Single replacements in a 90-residue minibinder against ribosome hibernation promoting factor

The target is ribosome hibernation promoting factor from Alphaproteobacteria, possibly one domain of the full protein.

Target sequence: MKIAITGHQLDVGDALRGHVTDVLEEGVSKYFADSMEAHVTFSREGAGWHTHISVHVGHDLHTEGRASGDDAYASFKLAEEHVEKQLRRSKRKLRDHH

Starting binder sequence: SRYEELLELLKRAKAAAENEDIEEFRRLLYEILKNFPEEVKELQMPNLINIVKDVDNFPKRSKEEQKEEFDDFVEDAGMAVMGVKEELAQ

The two are predicted to dock like this:
């Protein structure tokens, strides 16, 4: 699993990096066991924060989550919830096809 | 600019989904993908591409499934709006 964490003109501290890594590894593994690559970008949006998460699972599955929040943890939580919803939708569609 | 035009279409698509107007949402989605394919790719908006099949199959869904799909369309369009706004702010 490869997780790249970037701050756009800001520093991402060790606590936030650890939190992001733990949450994404657990969240994606709920739906897919394949190899994962993720890019997480934090940025400021006015007085608040923005998180973008881009996730590739295996060769063909690419999805994303974007959200804003009052702080970095809040925006990440909401963006990650979007990613998990997309992964759940994708897994359901694969099982419903035959 | 092309990004400003894309943003306005995406805002209209989000509003159509919020109003449960599938005909308007479908029309706007196809217009976006026809006229802004490079921008969608450059901004990494795979969700818009992924939902084309769902929109095409929408008439075949149950009423309950259709209500859930509008929530999904609102979310996907909303994330696309955020992506274009972020690009314009740079």
């Amino acid at each position: 699993m490869k997780i790249a964490i970037t701050g756009h003109q800001l520093d991402v501290g060790d606590a936030l990096r650890g939190h992001v890594t733990d949450v994404l590894e657990e969240g994606v593994s709920k739906y897919f066991a394949d190899s994962m690559e993720a890019h997480v970008t934090f940025s400021r949006e006015g007085a608040g924060w923005h998180t973008h998460i881009s996730v590739h699972v295996g060769h063909d599955l690419h999805t994303e989550g974007r959200a804003s929040g009052d702080d970095a943890y809040a925006s990440f939580k909401l963006a990650e919830e979007h990613v998990e919803k997309q992964l759940r939708r994708s897994k359901r569609k694969l099982r419903d096809h035959h | 600019s092309r990004y400003e035009e894309l943003l306005e279409l995406l805002k209209r698509a989000k509003a159509a989904a919020e109003n449960e107007d599938i005909e308007e949402f479908r029309r706007l989605l196809y217009e976006i993908l026809k006229n802004f394919p490079e921008e969608v790719k450059e901004l990494q908006m795979p969700n818009l591409i992924n939902i084309v099949k769902d929109v095409d199959n929408f008439p075949k869904r149950s009423k309950e499934e259709q209500k859930e799909e509008f929530d999904d369309f609102v979310e996907d369009a909303g994330m696309a709006v955020m992506g274009v706004k972020e690009e314009l702010a740079q």

Structures and outcomes alike in this text were computed by structure prediction, and none was measured in the laboratory.

The first mutant carried E to R at position 75 of the binder, on its fifth helix. In the starting design, the parent here, E75 hydrogen-bonded to H82 of the target, lay against H82 and K85, and formed a salt bridge with K85. The replacement is predicted to be damaging, and the parent was kept. The model no longer placed the complex reliably, so no contacts can be read for R75. A likely reason is charge: arginine would put a positive group where the target already offers K85.

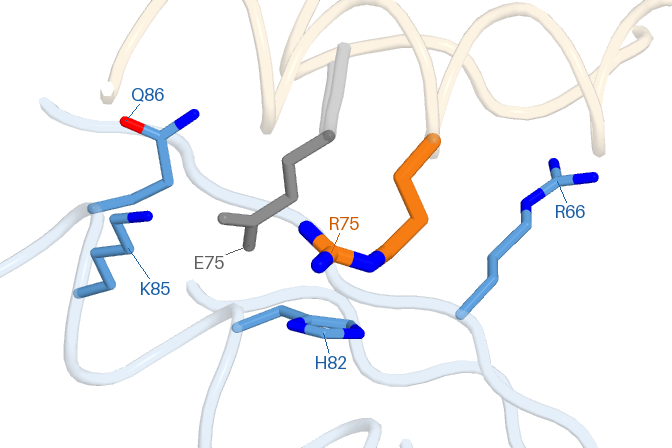
Close-up of E75R, with the old side chain in gray, the new one in orange and target residues R66, H82, K85 and Q86 in blue. These views use one predicted model apiece and draw its polar contacts as dashes; the text goes by what most predictions agree on, which may be fewer bonds.

The next mutant had G to V at position 83, further along the same helix. G83 came only loosely near target residue R66. The mutant is a poorer predicted binder, and the parent stayed in place. Again no dependable arrangement of the two chains emerged, so the new contacts are unknown. Valine is larger than glycine, and the added bulk may not have been accommodated close to the target.

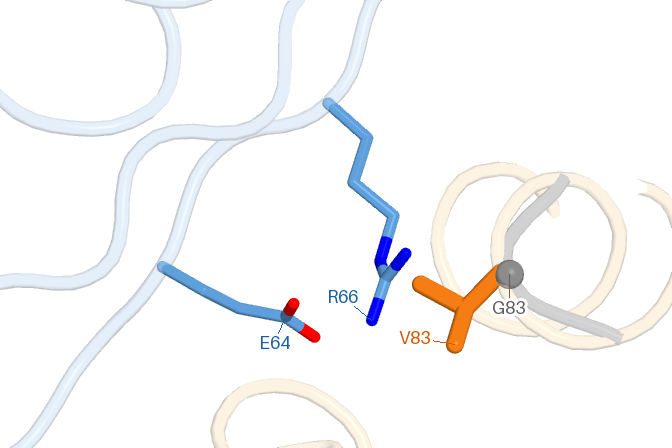
Close-up of G83V, laid onto the pose of the earlier design, with target residues E64 and R66.

At position 73, also on the fifth helix, F was replaced by Y. F73 had no lasting contact with the target. This replacement is predicted to be advantageous, and the mutant became the new parent. Y73 made no lasting contact either. What changed was nearby: binder residue E69 now formed salt bridges with R92 and K93 of the target. How the added hydroxyl group would bring this about is not evident from the contacts.

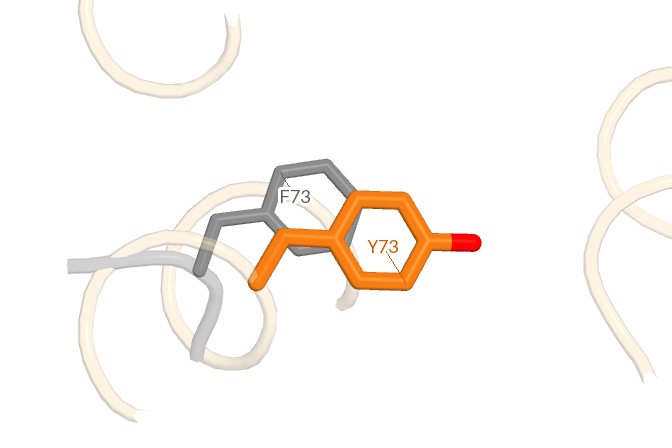
Close-up of F73Y, where no target residue is close enough to be drawn.

The replacement of D by I at position 76 followed. On the fifth helix, D76 hydrogen-bonded to target residue Q86 and formed a salt bridge with R89. Although it gave up a charge pair, the mutant is a better predicted binder, and it was carried forward as the parent. I76 rested against Q86. Elsewhere on the binder, L43 gained a backbone hydrogen bond to R66, Q44 a packing contact with H52 and N47 a hydrogen bond to E64, while N57 lost its hydrogen bond to H97. Nonpolar contact with Q86 may be worth more here than the lost charge, but the other shifts make the cause uncertain.

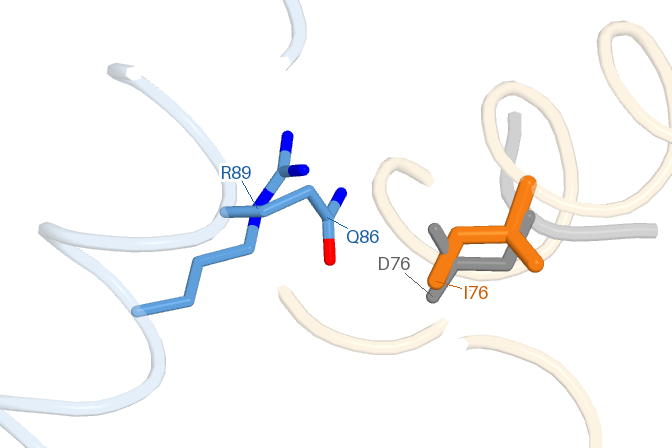
Close-up of D76I, with target residues Q86 and R89.

E to D at position 69 kept the negative charge but shortened the side chain. E69, near the start of the fifth helix, formed a salt bridge with target residue K93. The change is expected to hurt, so the parent was retained. D69 remained only in loose proximity to R89, R92 and K93, without a firm salt bridge. The shorter side chain probably reaches this basic cluster less well.

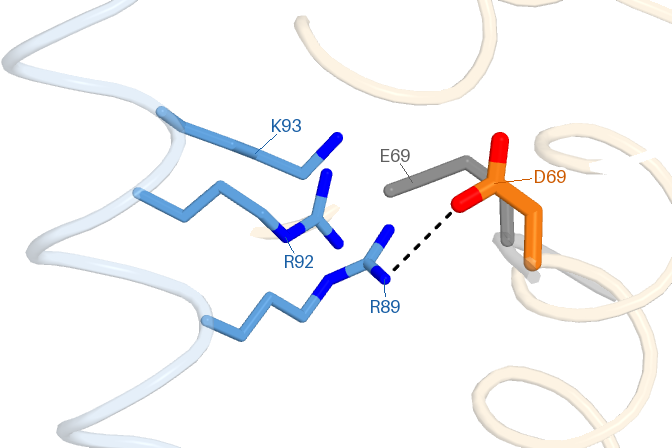
Close-up of E69D, with target residues R89, R92 and K93.

Position 86, toward the end of the fifth helix, was changed from E to I. E86 hydrogen-bonded to S43 and H50 of the target and lay against H50. The mutant is predicted to bind better than its parent and replaced it. I86 packed against E45 and H50, and binder residue Q90 gained contact with H8. One plausible reason is that isoleucine removes a negative charge from the neighborhood of the target's own acidic E45 while adding nonpolar surface.

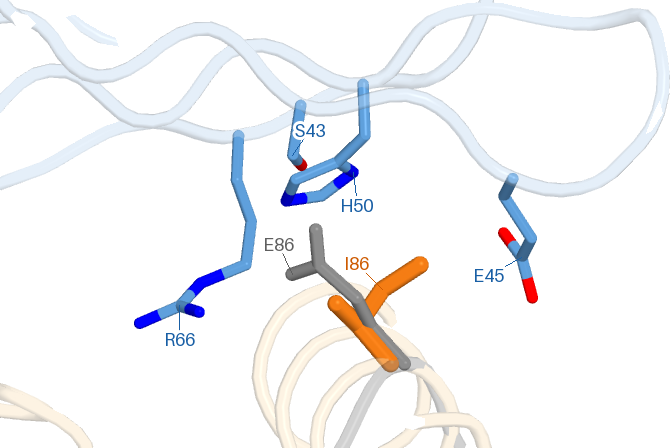
Close-up of E86I, with target residues S43, E45, H50 and R66.

Position 69 was then changed from E to N, which is similar in size to aspartate but uncharged. In the current parent, E69 formed salt bridges with three target residues, R89, R92 and K93. The replacement is predicted to be damaging, and the parent did not change. N69 held no lasting contact with the target. The loss fits the removal of a negative charge that had faced three positive ones.

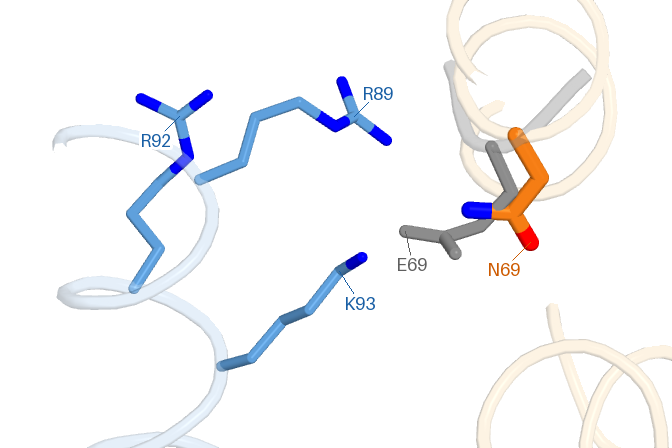
Close-up of E69N, with target residues R89, R92 and K93.

In the next mutant, N became R at position 47, on the fourth helix. The N47 side chain hydrogen-bonded to T63 and E64 of the target, including the backbone of E64, and packed against E64 and Q86. The mutant is a much poorer predicted binder, and the parent was kept. No trustworthy placement was obtained, so the contacts of R47 cannot be described. Arginine's positive charge might have been expected to suit E64, but its greater length probably does not fit the space that asparagine filled.

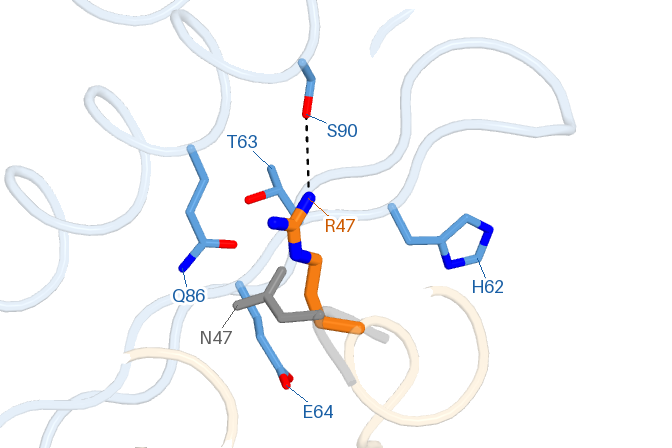
Close-up of N47R, with target residues H62, T63, E64, Q86 and S90.

M to L at position 79 exchanged one nonpolar residue for another in the middle of the fifth helix. M79 packed against G65, R66 and H82 of the target. The change is expected to hurt badly, and the parent remained. L79 still touched R66 and H82 but no longer G65, and binder residue Q90 lost its contact with H8. These losses point in the right direction, yet they seem too small to account for so large a drop.

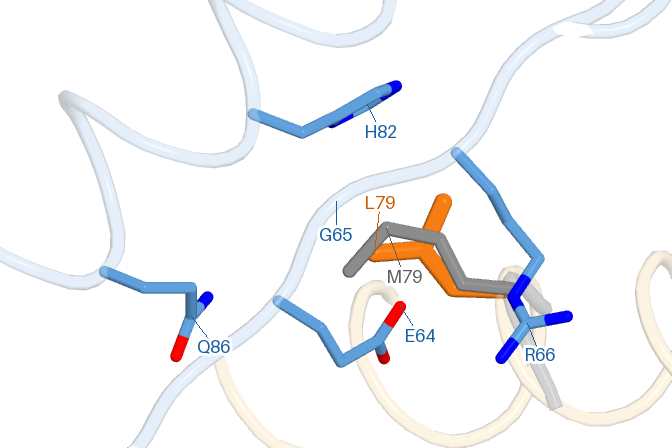
Close-up of M79L, with target residues E64, G65, R66, H82 and Q86.

The replacement of E by D at position 75 tested a shorter acid at a position described earlier. E75 was still hydrogen-bonded to H82, packed against H82 and K85, and paired with K85 in a salt bridge. The mutant is a poorer predicted binder, and the parent was unchanged. D75 kept the salt bridge with K85 but lost its contacts with H82, and the backbone hydrogen bond from binder residue Q44 to R66 also disappeared. The shorter side chain is probably less able to serve both target residues at once.

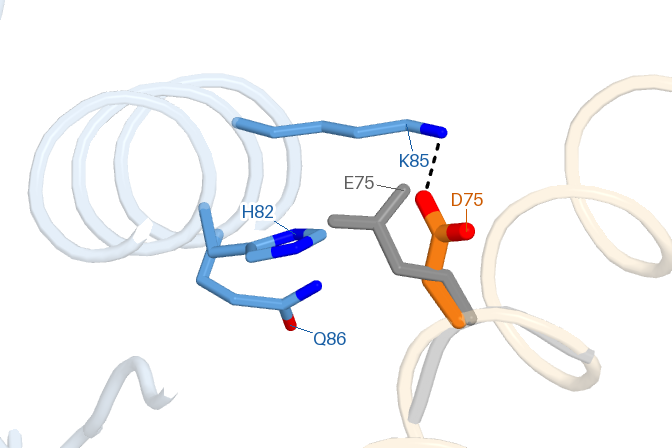
Close-up of E75D, with target residues H82, K85 and Q86.

Position 79 was next changed from M to Q, a polar side chain of similar length. M79 packed against G65, R66 and H82, as before. The replacement is predicted to be tolerated, with no real difference from the parent, which was kept. Q79 still lay against R66 and H82, and it added hydrogen bonds to H82 and to the backbone of R66. The backbone hydrogen bond from Q44 to R66 was lost. The new polar contacts may offset the lost ones.

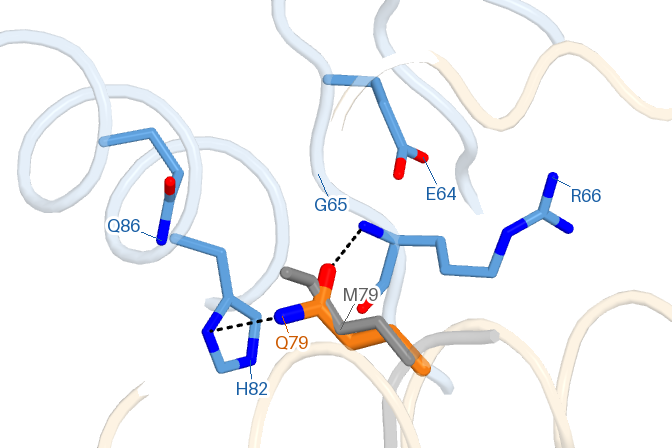
Close-up of M79Q, with target residues E64, G65, R66, H82 and Q86.

At position 44, in the loop before the fourth helix, Q was replaced by G. The Q44 side chain lay against target residue H52, while its backbone hydrogen-bonded to R66. The predicted binding was essentially level with the parent, so the replacement was not carried forward. G44 kept the backbone hydrogen bond to R66 and made another to H52. This suggests that the backbone matters more than the side chain here.

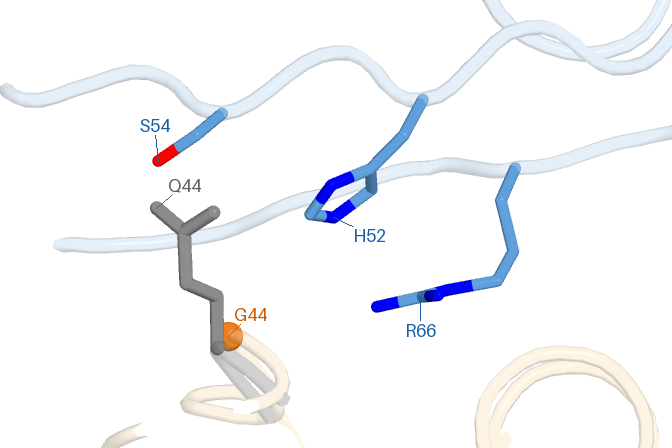
Close-up of Q44G, with target residues H52, S54 and R66.

Position 47 was then changed from N to K. N47 hydrogen-bonded to T63 and to both the side chain and backbone of E64, and it packed against E64 and Q86. The replacement is predicted to be severely damaging, and the parent stayed. The modelled complex was too uncertain to show what K47 touched. As with arginine, a long, charged side chain probably suits this site less well than a compact polar one.

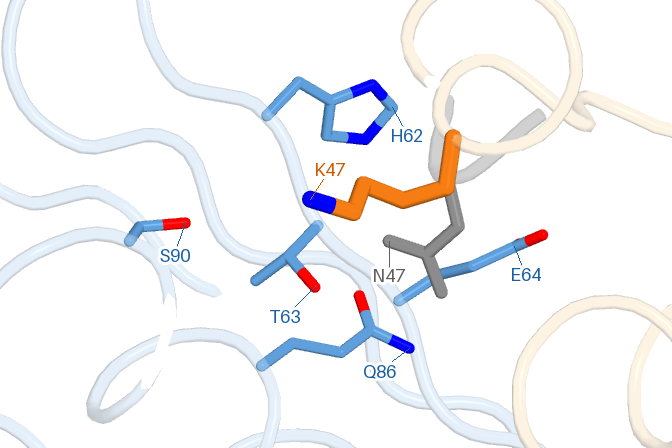
Close-up of N47K on the parent carrying Y30, with target residues H62, T63, E64, Q86 and S90.

E to F at position 75 put an aromatic ring where the acid had been. E75 made its hydrogen bond to H82, its salt bridge with K85 and its packing against both. The mutant is a far poorer predicted binder, leaving the parent in place. F75 still packed against H82 and K85, but the hydrogen bond and salt bridge were gone. Surface contact alone appears insufficient beside a lysine that can pair with an acid.

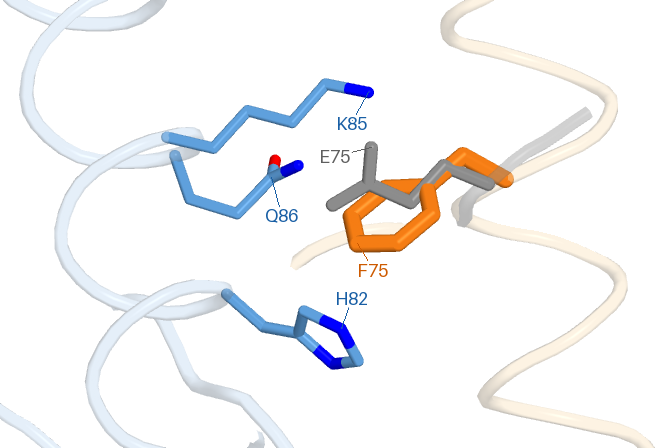
Close-up of E75F, with target residues H82, K85 and Q86.

The next mutant had Y to H at position 30, on the second helix, away from the contacts described so far. Y30 had no lasting contact with the target. The replacement is expected to help, and the mutant became the parent. H30 made no lasting contact either, so the interface does not explain the gain. An effect within the binder itself is possible, but nothing here shows one.

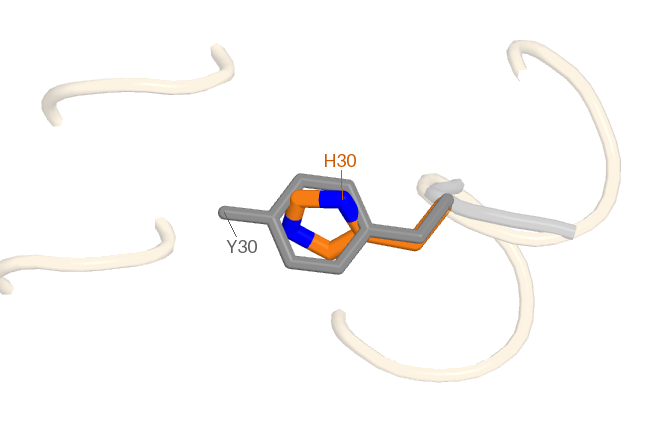
Close-up of Y30H, where no target residue is close enough to be drawn.

N to K at position 47 was then repeated, now on the parent carrying H30. The contacts of N47 with T63, E64 and Q86 were the same as before. The outcome was also the same: the replacement is predicted to be severely damaging, and the parent was retained. Once more the pose was too unsure to assign contacts to K47. The change at position 30 evidently did not make lysine acceptable here.

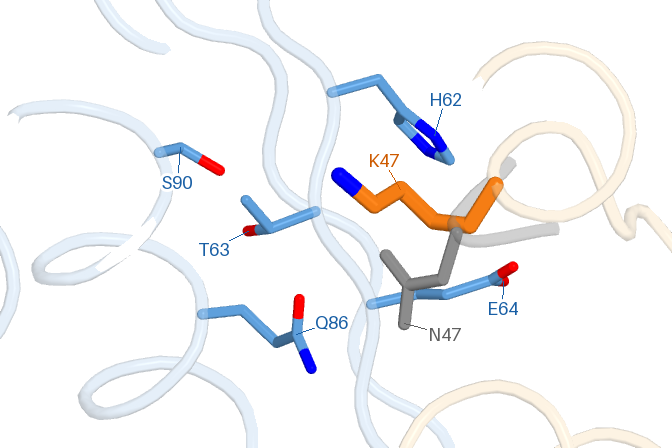
Close-up of N47K on the parent carrying H30, with target residues H62, T63, E64, Q86 and S90.

Y to Q at position 73 removed the aromatic ring introduced earlier. Y73 came only loosely near target residue R89. The mutant is a poorer predicted binder, and the parent was kept. Q73 had no lasting contact, and the backbone hydrogen bond from Q44 to R66 was absent. Loss of the ring may matter, although so light a contact with R89 hardly explains the result.

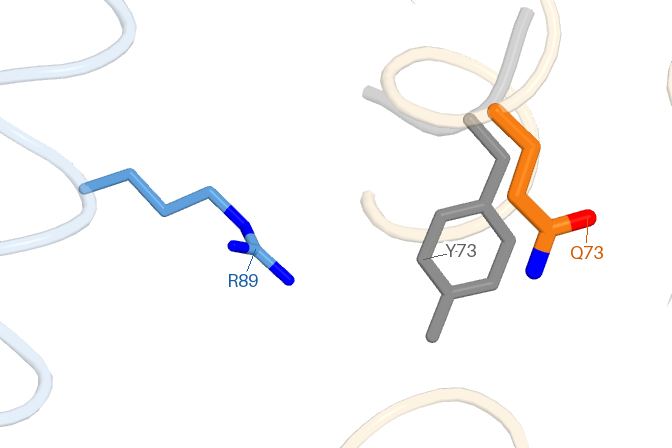
Close-up of Y73Q, with target residue R89.

The final mutant had I to T at position 86. I86 packed against E45 and H50 of the target. The replacement is expected to hurt, and the parent stood. T86 formed a hydrogen bond to E45 but lost the packing, while binder residue E69 gained a salt bridge with R92. Threonine is smaller and more polar than isoleucine, so the loss of nonpolar contact probably outweighed the new hydrogen bond.

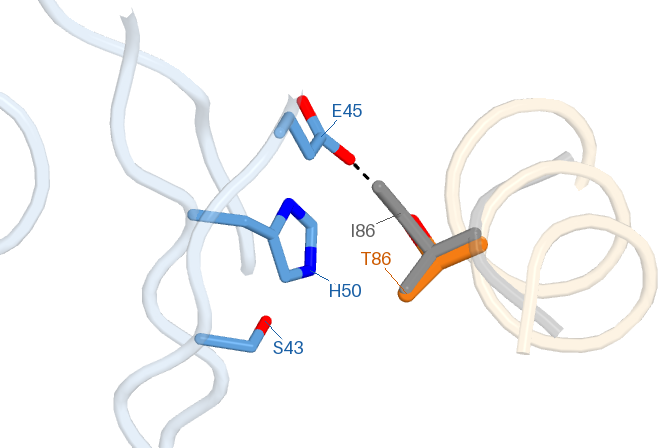
Close-up of I86T, with target residues S43, E45 and H50.

The best design overall was therefore the parent carrying Y30H, F73Y, D76I and E86I. It is predicted to bind far better than the starting design, and its modelled interface is confident.

Final binder sequence: SRYEELLELLKRAKAAAENEDIEEFRRLLHEILKNFPEEVKELQMPNLINIVKDVDNFPKRSKEEQKEEFDDYVEIAGMAVMGVKIELAQ

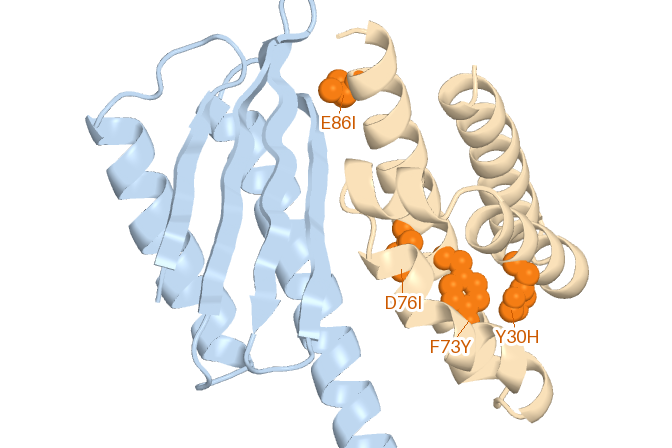
The whole final complex, with the target in pale blue, the binder in pale orange and the side chains that differ from the start as orange spheres.

For this target, the predictions favor a binder whose fifth helix sets acids against the basic helical surface formed by K85, R89, R92 and K93. Positions 69 and 75 both favor glutamate: aspartate was poorer at each, as were the uncharged or positive residues tried. In the final model, D54 and D72 also form salt bridges with this surface, though neither was varied. More acid is not always better, since isoleucine was favored over aspartate at 76 and over glutamate at 86. Position 86, beside E45 and H50, seems to want a nonpolar side chain of some size, as threonine was poorer.

Position 47 calls for a compact polar side chain that can hydrogen-bond to T63 and E64; lysine and arginine are best avoided. Position 79 accepts methionine or glutamine against R66 and H82, but not leucine, for reasons the contacts leave open. At 44 the backbone hydrogen bond to R66 appears more important than the side chain, and at 83 glycine is favored over valine. Tyrosine at 73 and histidine at 30 are also favored, but neither preference is explained by contact with the target.